# Editing a nanobody against TusB

The surface this nanobody covers combines short stretches of strand, a long loop and parts of nearby helices. It belongs to TusB, a sulfurtransferase complex subunit from Gammaproteobacteria.

Target sequence: MGALHIVSRGGFAPSSLATCLRFLHPGDVLLLVDAAVEAAVHGSPGARQLAALPAGVTVRVLVSSLLEAGSAGRRLIKGAEFVDFDGFVDLADACTTSVSWG

Starting nanobody: QVQLAESGGGLVQPGGSLRLSCSASGGHVYPEEEGWYRQAPGKQRELVASIDALGDGTTNYADSVKGRFTISRDNVEKRVYLEMNNLKPEDTAVYYCNAETNTNEYWGQGTQVTVSS

Here is the predicted structure of the unmutated complex.
């Protein structure tokens, strides 16, 4: 796996997500946590930003963050998957580096 | 790749009990729904029980097993269980563990449950 990009802040200007998206490469993993998880919800304003993802980028959403936001019944955008904390640790171990945004 | 593995099947007499266990390995994803299905010879695979892995843990059961079977999750061990009580010959089947994510569906290889005298 490539680099793990962890985005924790929502759509404030300048957006951490928008900045992160400019540095993604194929094989990288985008992990959304805390307020940023809303960008992965189908139909959300933030989901349009994810339309620009490079091919080969894996999108993951920390499940505890989405549950804390009260979005448990909402569908994720196509291709995004949930991870729990153990899955986050596994991603960090499998990726070559980790970068935090926000 | 996520891999599911069932255990706990076997031969049991009518009225007996078994506990099936399902574990997941090889993946970095968290399921949205998990469940147990079964397939008897010459029949279609049917839902036995399911549990919502997100939110409140809502469960569903086939009418034929209500009151006898219980599905549960252990979030710490990341296992799904099926407690089967008061087993009947008609419960004889291969039992499959199933997990569903946003984009994928995963199945175990199956474990045989045989209820016979």
């Amino acid at each position: 796996m490539g680099a793990l990009h962890i985005v924790s802040r929502g759509g404030f200007a300048p957006s951490s997500l928008a900045t992160c998206l400019r540095f993604l490469h194929p094989g990288d993993v985008l992990l959304l946590v805390d307020a940023a998880v809303e960008a992965a919800v189908h139909g959300s304003p933030g989901a349009r930003q994810l339309a620009a993802l490079p091919a080969g980028v894996t999108v993951r959403v920390l499940v505890s963050s989405l549950l804390e936001a009260g979005s448990a019944g909402r569908r994720l955008i196509k291709g995004a998957e949930f991870v729990d904390f153990d899955g986050f640790v596994d991603l960090a171990d499998a990726c070559t580096t980790s970068v935090s945004w926000g | 790749q996520v891999q599911l593995a069932e255990s706990g099947g076997g031969l049991v007499q009518p009225g007996g009990s078994l506990r099936l266990s399902c574990s997941a390995s090889g993946g970095h994803v968290y399921p949205e729904e998990e469940g147990w299905y079964r397939q008897a010879p010459g029949k279609q695979r049917e839902l036995v029980a399911s549990i919502d892995a997100l939110g409140d843990g809502t469960t569903n059961y086939a009418d034929s097993v209500k009151g006898r079977f219980t599905i549960s999750r252990d979030n710490v061990e990341k296992r799904v269980y099926l407690e089967m009580n008061n087993l009947k010959p008609e419960d004889t089947a291969v039992y499959y563990c199933n997990a569903e994510t946003n984009t994928n569906e995963y199945w175990g290889q199956g474990t045989q449950v045989t209820v016979s005298s």

Every structure and binding outcome here is computed, and none is measured. Residues are numbered sequentially along each chain, without an antibody numbering scheme. Edits are always to the binder, and each mutant is compared with the reference, the best design so far.

## L54I

Binder L54, in CDR2, rests against target F82. Suppose someone swaps in L54I: is that an upgrade for binding?

No, the prediction is more of a wash, and the reference stays. I54 touches target V63 as well as F82, but the two similar hydrocarbon side chains seem to serve equally well.

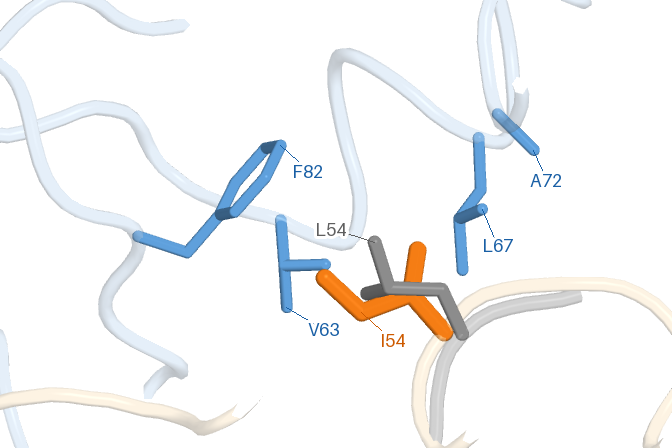
L54I, with the old side chain gray, the new one orange and target V63, L67, A72 and F82 blue. Only one of the repeated predictions is pictured each time, with dashes for its possible hydrogen bonds; the text goes by what most predictions agree on, which may be fewer bonds.

## V29I + Y30F + T103A

In CDR1, V29 touches target R60 and E81, while Y30 lies against target V63 and F82 through D84, pairing its backbone with that of F82. In CDR3, T103 touches target G79 and hydrogen-bonds to E81. Say we engineer in V29I + Y30F + T103A: gain, loss or no real change?

A predicted loss. I29 has no stable contact, and F30 gives up target V83 and the backbone bond, although A103 still reaches G79 and E81. A loosened CDR1 may be responsible.

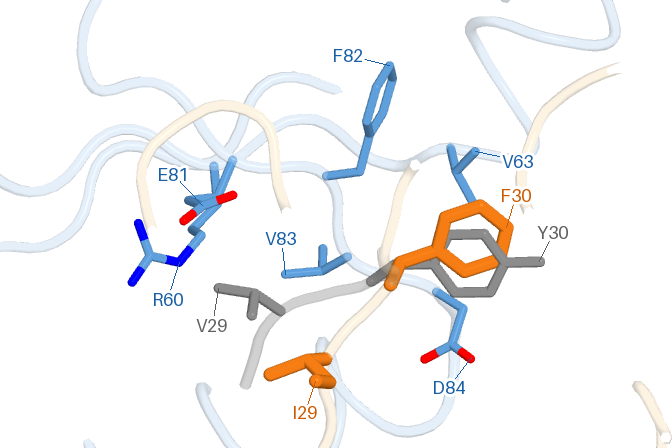
Y30F and V29I beside target R60, V63 and E81 through D84.

## H28Y + T101D + T103F

Binder H28 leans on target D90 and L91, while T101 and T103 hydrogen-bond to target E81. How does H28Y + T101D + T103F alter recognition?

Predicted recognition worsens sharply, and the binder cannot be placed reliably. An aspartate beside target E81 could repel it, though the two new aromatic side chains might also crowd the interface.

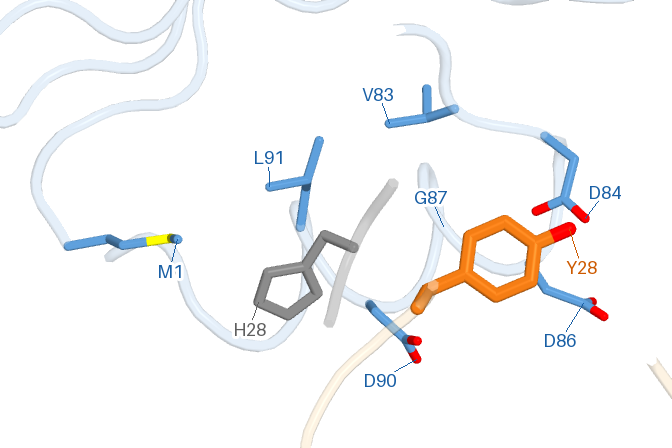
H28Y laid onto the earlier design's pose, near target G87, D90 and L91.

## T103S

Binder T103 contacts target G79 and E81, and serine keeps its hydroxyl while dropping its methyl group. Is T103S favourable or unfavourable for binding?

Favourable, by prediction, and this mutant becomes the reference. S103 hydrogen-bonds to the backbone of target G79 and A80 and uses its own backbone to bond to E81. Binder N102 also gains packing and a hydrogen bond at target L76. Removing the methyl probably lets CDR3 settle against the target loop.

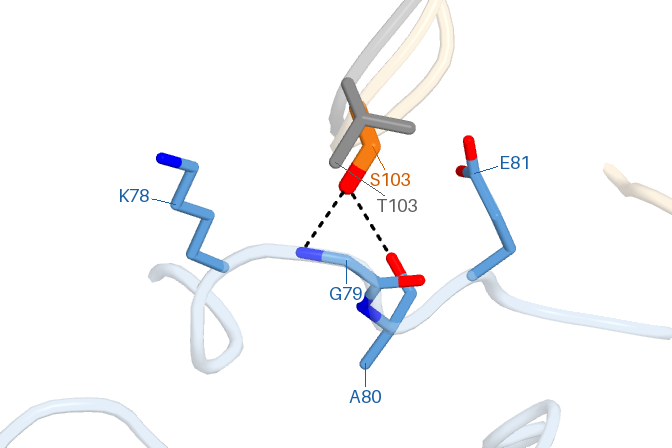
T103S beside target K78, G79, A80 and E81.

## T101W + S103H + N104S

Binder T101, S103 and N104 all hydrogen-bond to target E81, and S103 also holds the adjoining loop. If we swap in T101W + S103H + N104S, does the binder hold on any differently?

Yes, it is predicted to lose much of its hold, with no dependable binding arrangement. Bulky rings may not fit where small polar groups gather around a carboxylate.

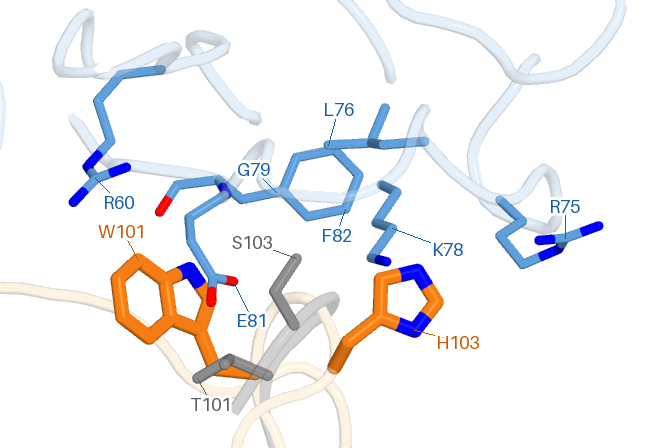
S103H and T101W laid onto the earlier design's pose, near target R60, G79 and E81.

## G27D + L54V + T101I

Binder G27 grazes target D90, L54 now meets target V63 and F82, and T101 bonds to target E81. Does G27D + L54V + T101I strengthen binding?

No, computed binding gets far weaker, and the placement is too uncertain to read contacts. Isoleucine lacks the hydroxyl of T101, but a new acid near target D90 or a shorter residue 54 could also contribute.

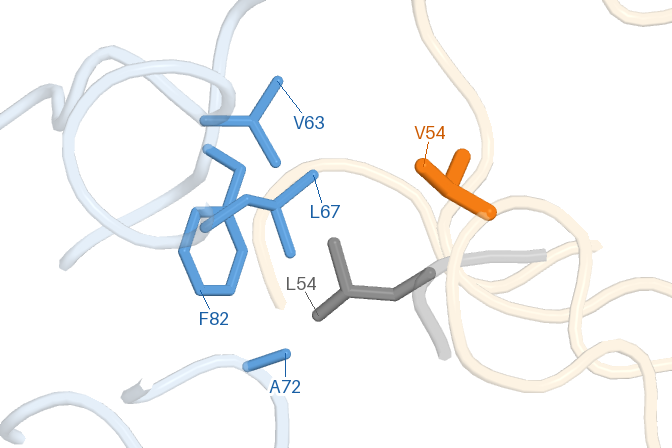
L54V laid onto the earlier design's pose, near target V63, L67, A72 and F82.

## H28I + T101N + S103K

Binder H28 touches target D90 and L91, T101 bonds to target E81, and S103 bonds along target G79 through E81. Would H28I + T101N + S103K be an upgrade?

No, it is a large predicted downgrade, and no trustworthy complex emerges. A long lysine may disrupt the close fit of serine, though the edits cannot be separated.

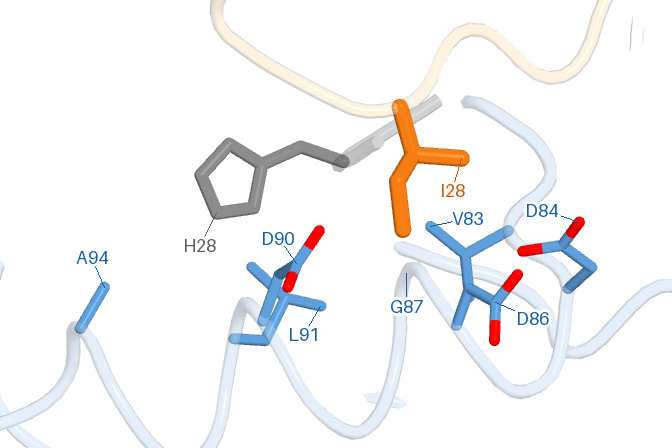
H28I laid onto the earlier design's pose, near target G87, D90 and L91.

## L54I

Binder L54 sits against target V63 and F82 in a reference that now carries S103. Say we engineer in L54I here: gain, loss or no real change?

No real change is predicted, so leucine stays. I54 additionally reaches target L67, showing that an extra contact need not improve a design.

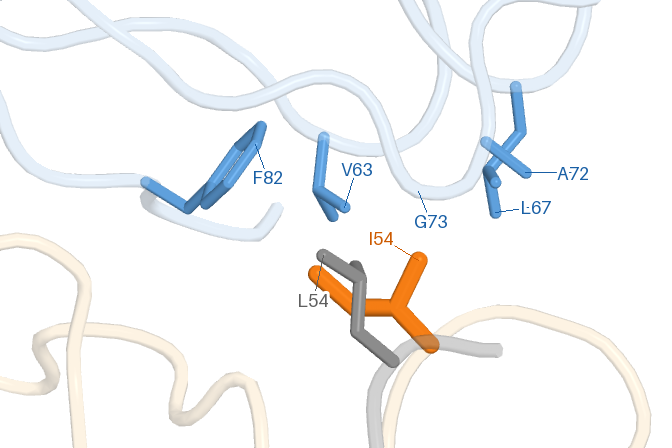
L54I among target V63, L67, A72, G73 and F82.

## Y30L + E32R + G55L

Binder Y30 covers target V63 and F82 through D84, E32 touches target F82, and G55 has no steady partner. How does Y30L + E32R + G55L alter recognition?

Modelled recognition improves, and all three edits join the reference. L30 preserves the tyrosine's contacts, including the backbone bond. R32 still touches target F82 and bonds to the backbone of R74, while L55 meets target A72 and G73. Binder H28 trades target D90 for a hydrogen bond to R60. Wider coverage of the loop plausibly helps, but no single edit can take the credit.

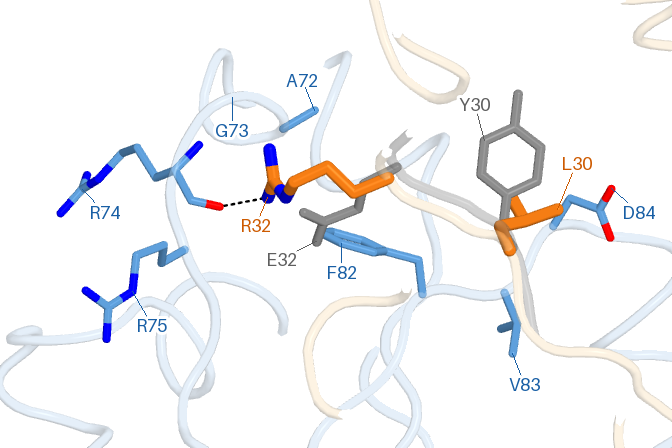
Y30L and E32R beside target A72 through R75 and F82 through D84.

## V29Y + L30R + L54M

Binder V29 touches target R60 and E81, while L30 and L54 share target V63 and F82. Is V29Y + L30R + L54M favourable or unfavourable?

Strongly unfavourable in the prediction. Y29 only brushes the target, R30 loses target V83 and D84, and H28 loses its bond to target R60, although M54 adds target A72. A charge on this hydrophobic patch and bulk at position 29 are both plausible costs.

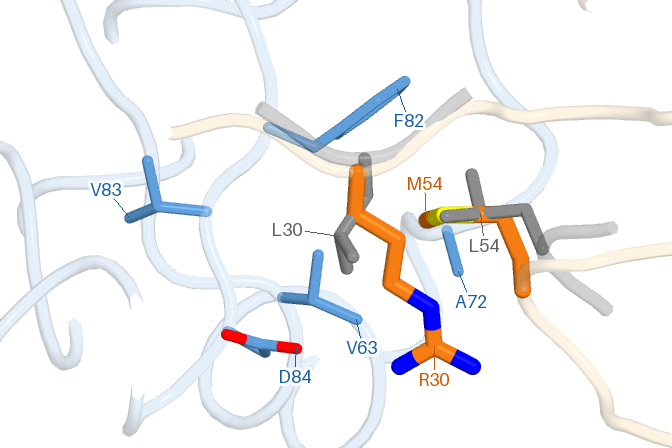
L30R and L54M near target V63, A72 and F82 through D84.

## N102T

Binder N102 hydrogen-bonds to the backbone of target L76, I77 and A80 and nestles against L76, E81 and F82. With N102T, does the binder hold on any differently?

Yes, its predicted hold is far weaker. T102 bonds to target A80 and E81 but misses L76 and I77, and binder R32 and S103 each lose a bond to the loop. Asparagine's amide can both donate and accept hydrogen bonds, and threonine is probably too short to bridge the same backbone groups.

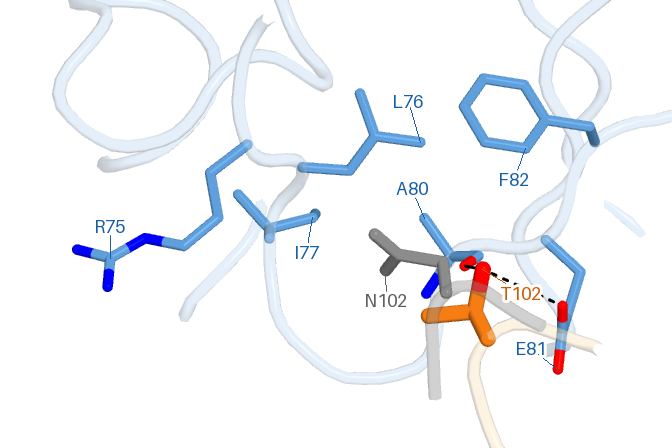
N102T beside target L76, I77, A80 and E81.

## V29Y + L30I + N102L

Binder V29 meets target R60 and E81, L30 pairs with the backbone of target F82, and N102 bonds to the loop. Does V29Y + L30I + N102L strengthen binding?

No, binding is expected to be much weaker. Y29 has no lasting contact, I30 loses the backbone pairing, and binder K78 loses its salt bridge to target D84. L102 fills space without bonding to the loop's backbone, suggesting that similar size cannot replace an amide.

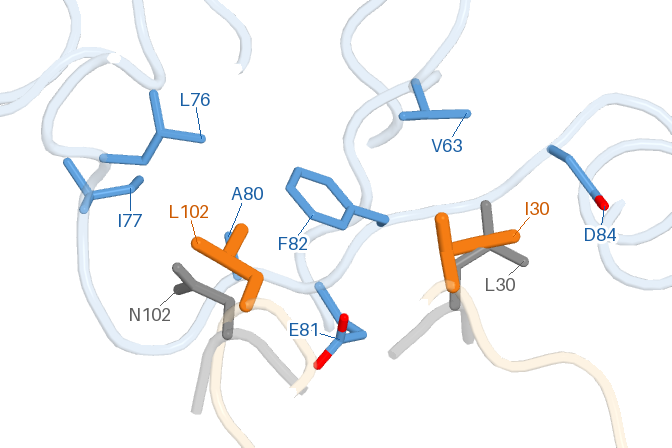
N102L and L30I near target V63, L76, A80 and F82.

## H28M + R32D + L54F

Binder H28 bonds to target R60, R32 bonds to the backbone of target R74, and L54 touches target V63 and F82. Suppose someone swaps in H28M + R32D + L54F: is that an upgrade?

No, it is a steep computed downgrade. M28 lies against target M1, D90 and L91, and F54 keeps the leucine's partners, but both hydrogen bonds disappear. Their loss may explain the result, since neither methionine nor charged aspartate offers a side-chain donor.

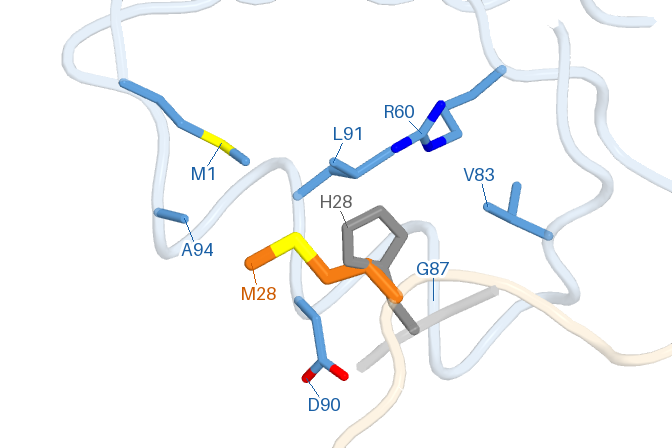
H28M among target M1, R60, D90 and L91.

## N102R

Binder N102 ties together the backbone of target L76, I77 and A80. Say we engineer in N102R: gain, loss or no real change?

A large predicted loss, leaving the binder's position unresolved. Arginine donates hydrogen bonds readily, but is probably too long for this site and cannot replace the amide as an acceptor.

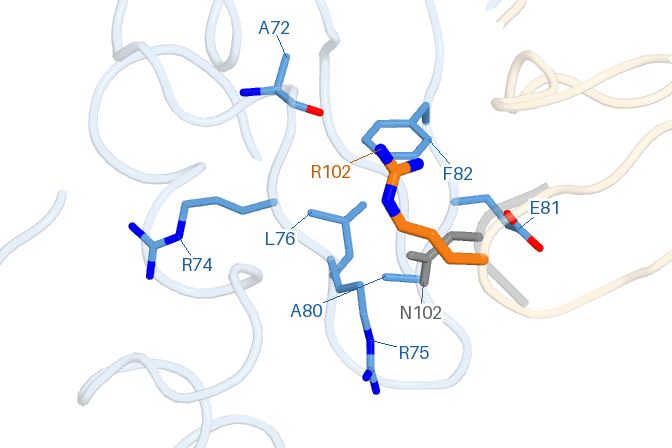
N102R laid onto the earlier design's pose, near target R74, R75, L76 and A80.

## V29I + L54D + N104S

Binder V29 touches target R60 and E81, L54 covers target V63 and F82, and N104 bonds to target E81. How does V29I + L54D + N104S alter recognition?

Recognition worsens greatly in the model. I29 keeps its partners, but D54 only skims target V63 and S104 scarcely reaches target E81. Losing hydrophobic cover and a hydrogen bond could each matter.

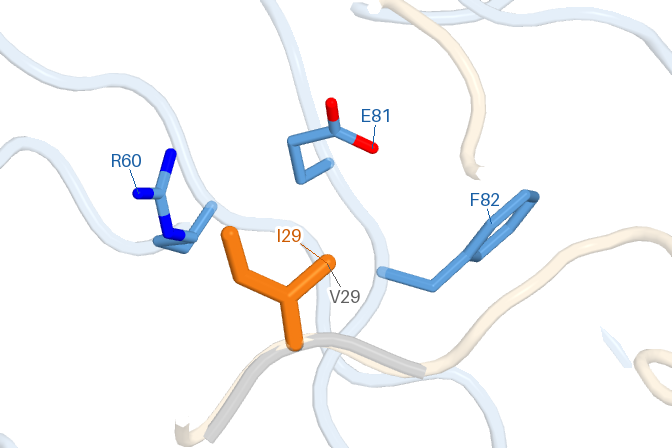
V29I beside target R60, E81 and F82.

## L30Y + R32Y + L54I

Binder L30, R32 and L54 surround target F82, with R32 also bonding to target R74. Is L30Y + R32Y + L54I favourable or unfavourable?

It is predicted to be very unfavourable. Y32 keeps that bond, but Y30 lacks contact with target V63 and V83, and binder N102 leaves target F82. Since Y30 reaches both partners in the starting design and L54I alone looks neutral, the side chains may crowd one another in combination.

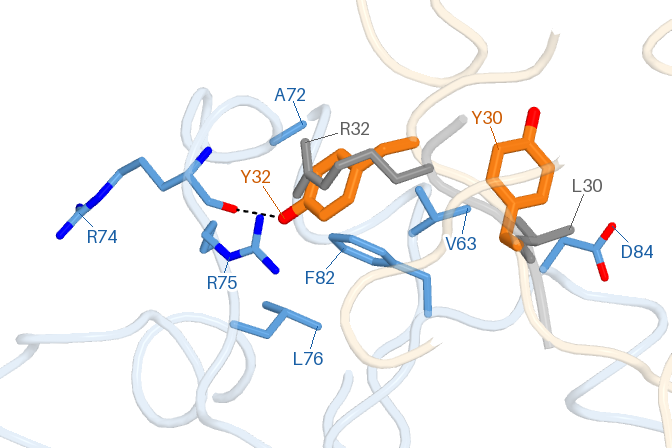
L30Y and R32Y near target V63, R74, R75 and F82.

## L55V + N102Y + S103A

Binder L55 rests on target A72 and G73, while N102 and S103 bond farther along that loop. With L55V + N102Y + S103A, does the binder hold on any differently?

Yes, its modelled hold drops sharply. V55 merely grazes target L67, Y102 bonds to target L76 but not I77 or A80, and A103 loses the bonds to target G79 and A80. A thinner hydrogen-bond network is a likely cause.

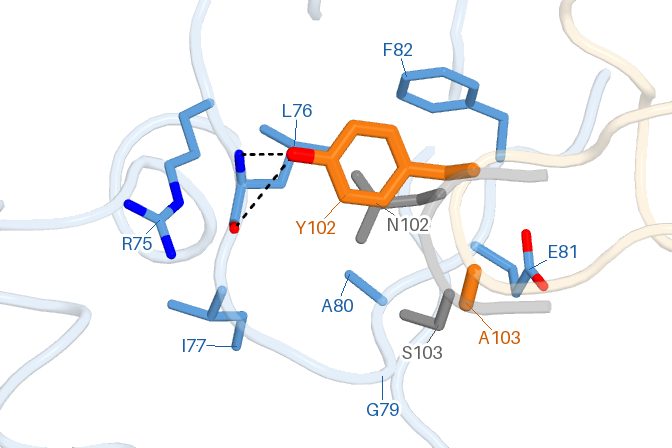
N102Y and S103A beside target L76, I77 and G79 through F82.

## L55I + T101Y + N102V

Binder L55 contacts target A72 and G73, T101 bonds to target E81, and N102 bonds to the loop's backbone. Does L55I + T101Y + N102V strengthen binding?

No, predicted binding is far weaker. I55 shifts to target L66, Y101 hardly meets target E81, and V102 loses the bonds to the loop. Binder H28, R32 and K78 also lose polar contacts, suggesting that the whole interface shifts.

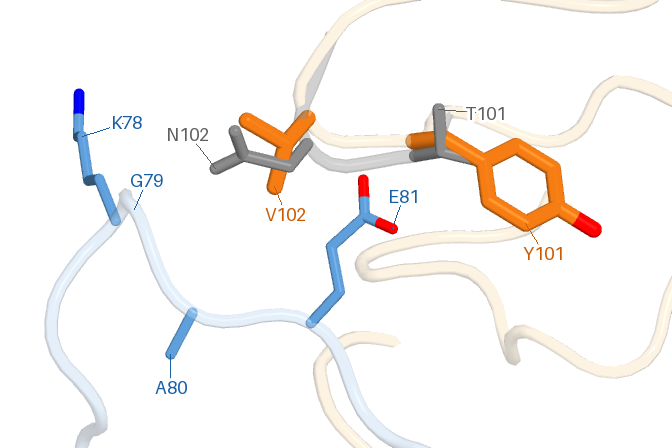
N102V and T101Y near target K78 through E81, with the old binder laid onto the new pose.

## What this target wants from a binder

The best design carries Y30L + E32R + G55L + T103S. It is predicted to bind far better than the start, with moderate confidence in its interface.

Final sequence: QVQLAESGGGLVQPGGSLRLSCSASGGHVLPREEGWYRQAPGKQRELVASIDALLDGTTNYADSVKGRFTISRDNVEKRVYLEMNNLKPEDTAVYYCNAETNSNEYWGQGTQVTVSS

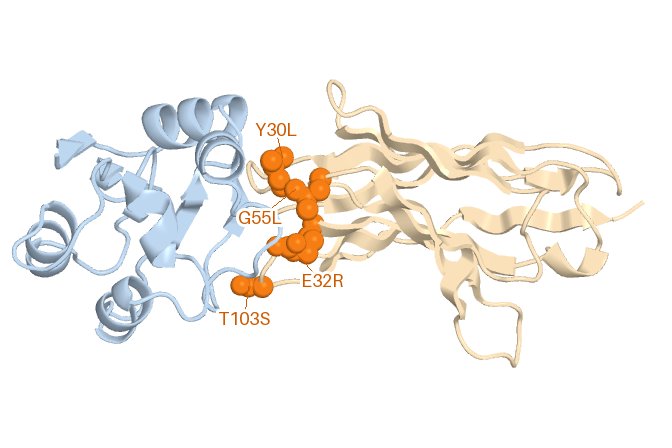
The final complex, with the target pale blue, the binder pale orange and side chains that differ from the start as orange spheres.

The predictions favour a compact, polar CDR3. The clearest evidence comes from single edits: asparagine at binder 102, which bonds to the target loop's backbone, far outperforms threonine and arginine, and serine beats threonine at 103. Binder T101 and N104 supply hydrogen bonds to target E81 and appear worth keeping, although they are only changed alongside other residues.

Around target V63 and F82, the predictions favour moderate hydrophobic side chains: leucine at binder 30, with its backbone pairing intact, and leucine or isoleucine at 54. Binder R32 and L55, favoured as a group with L30, extend the contact over target A72 through R74. At the edges, binder H28 and V29 meet target R60, and framework K78 forms salt bridges with target D84 and D86.

The mutants that fare poorly suggest avoiding bulky residues at binder 101 through 103, charges at 30 or 54, clustered aromatic rings around target F82, and any edit that gives up hydrogen bonds to the target's backbone.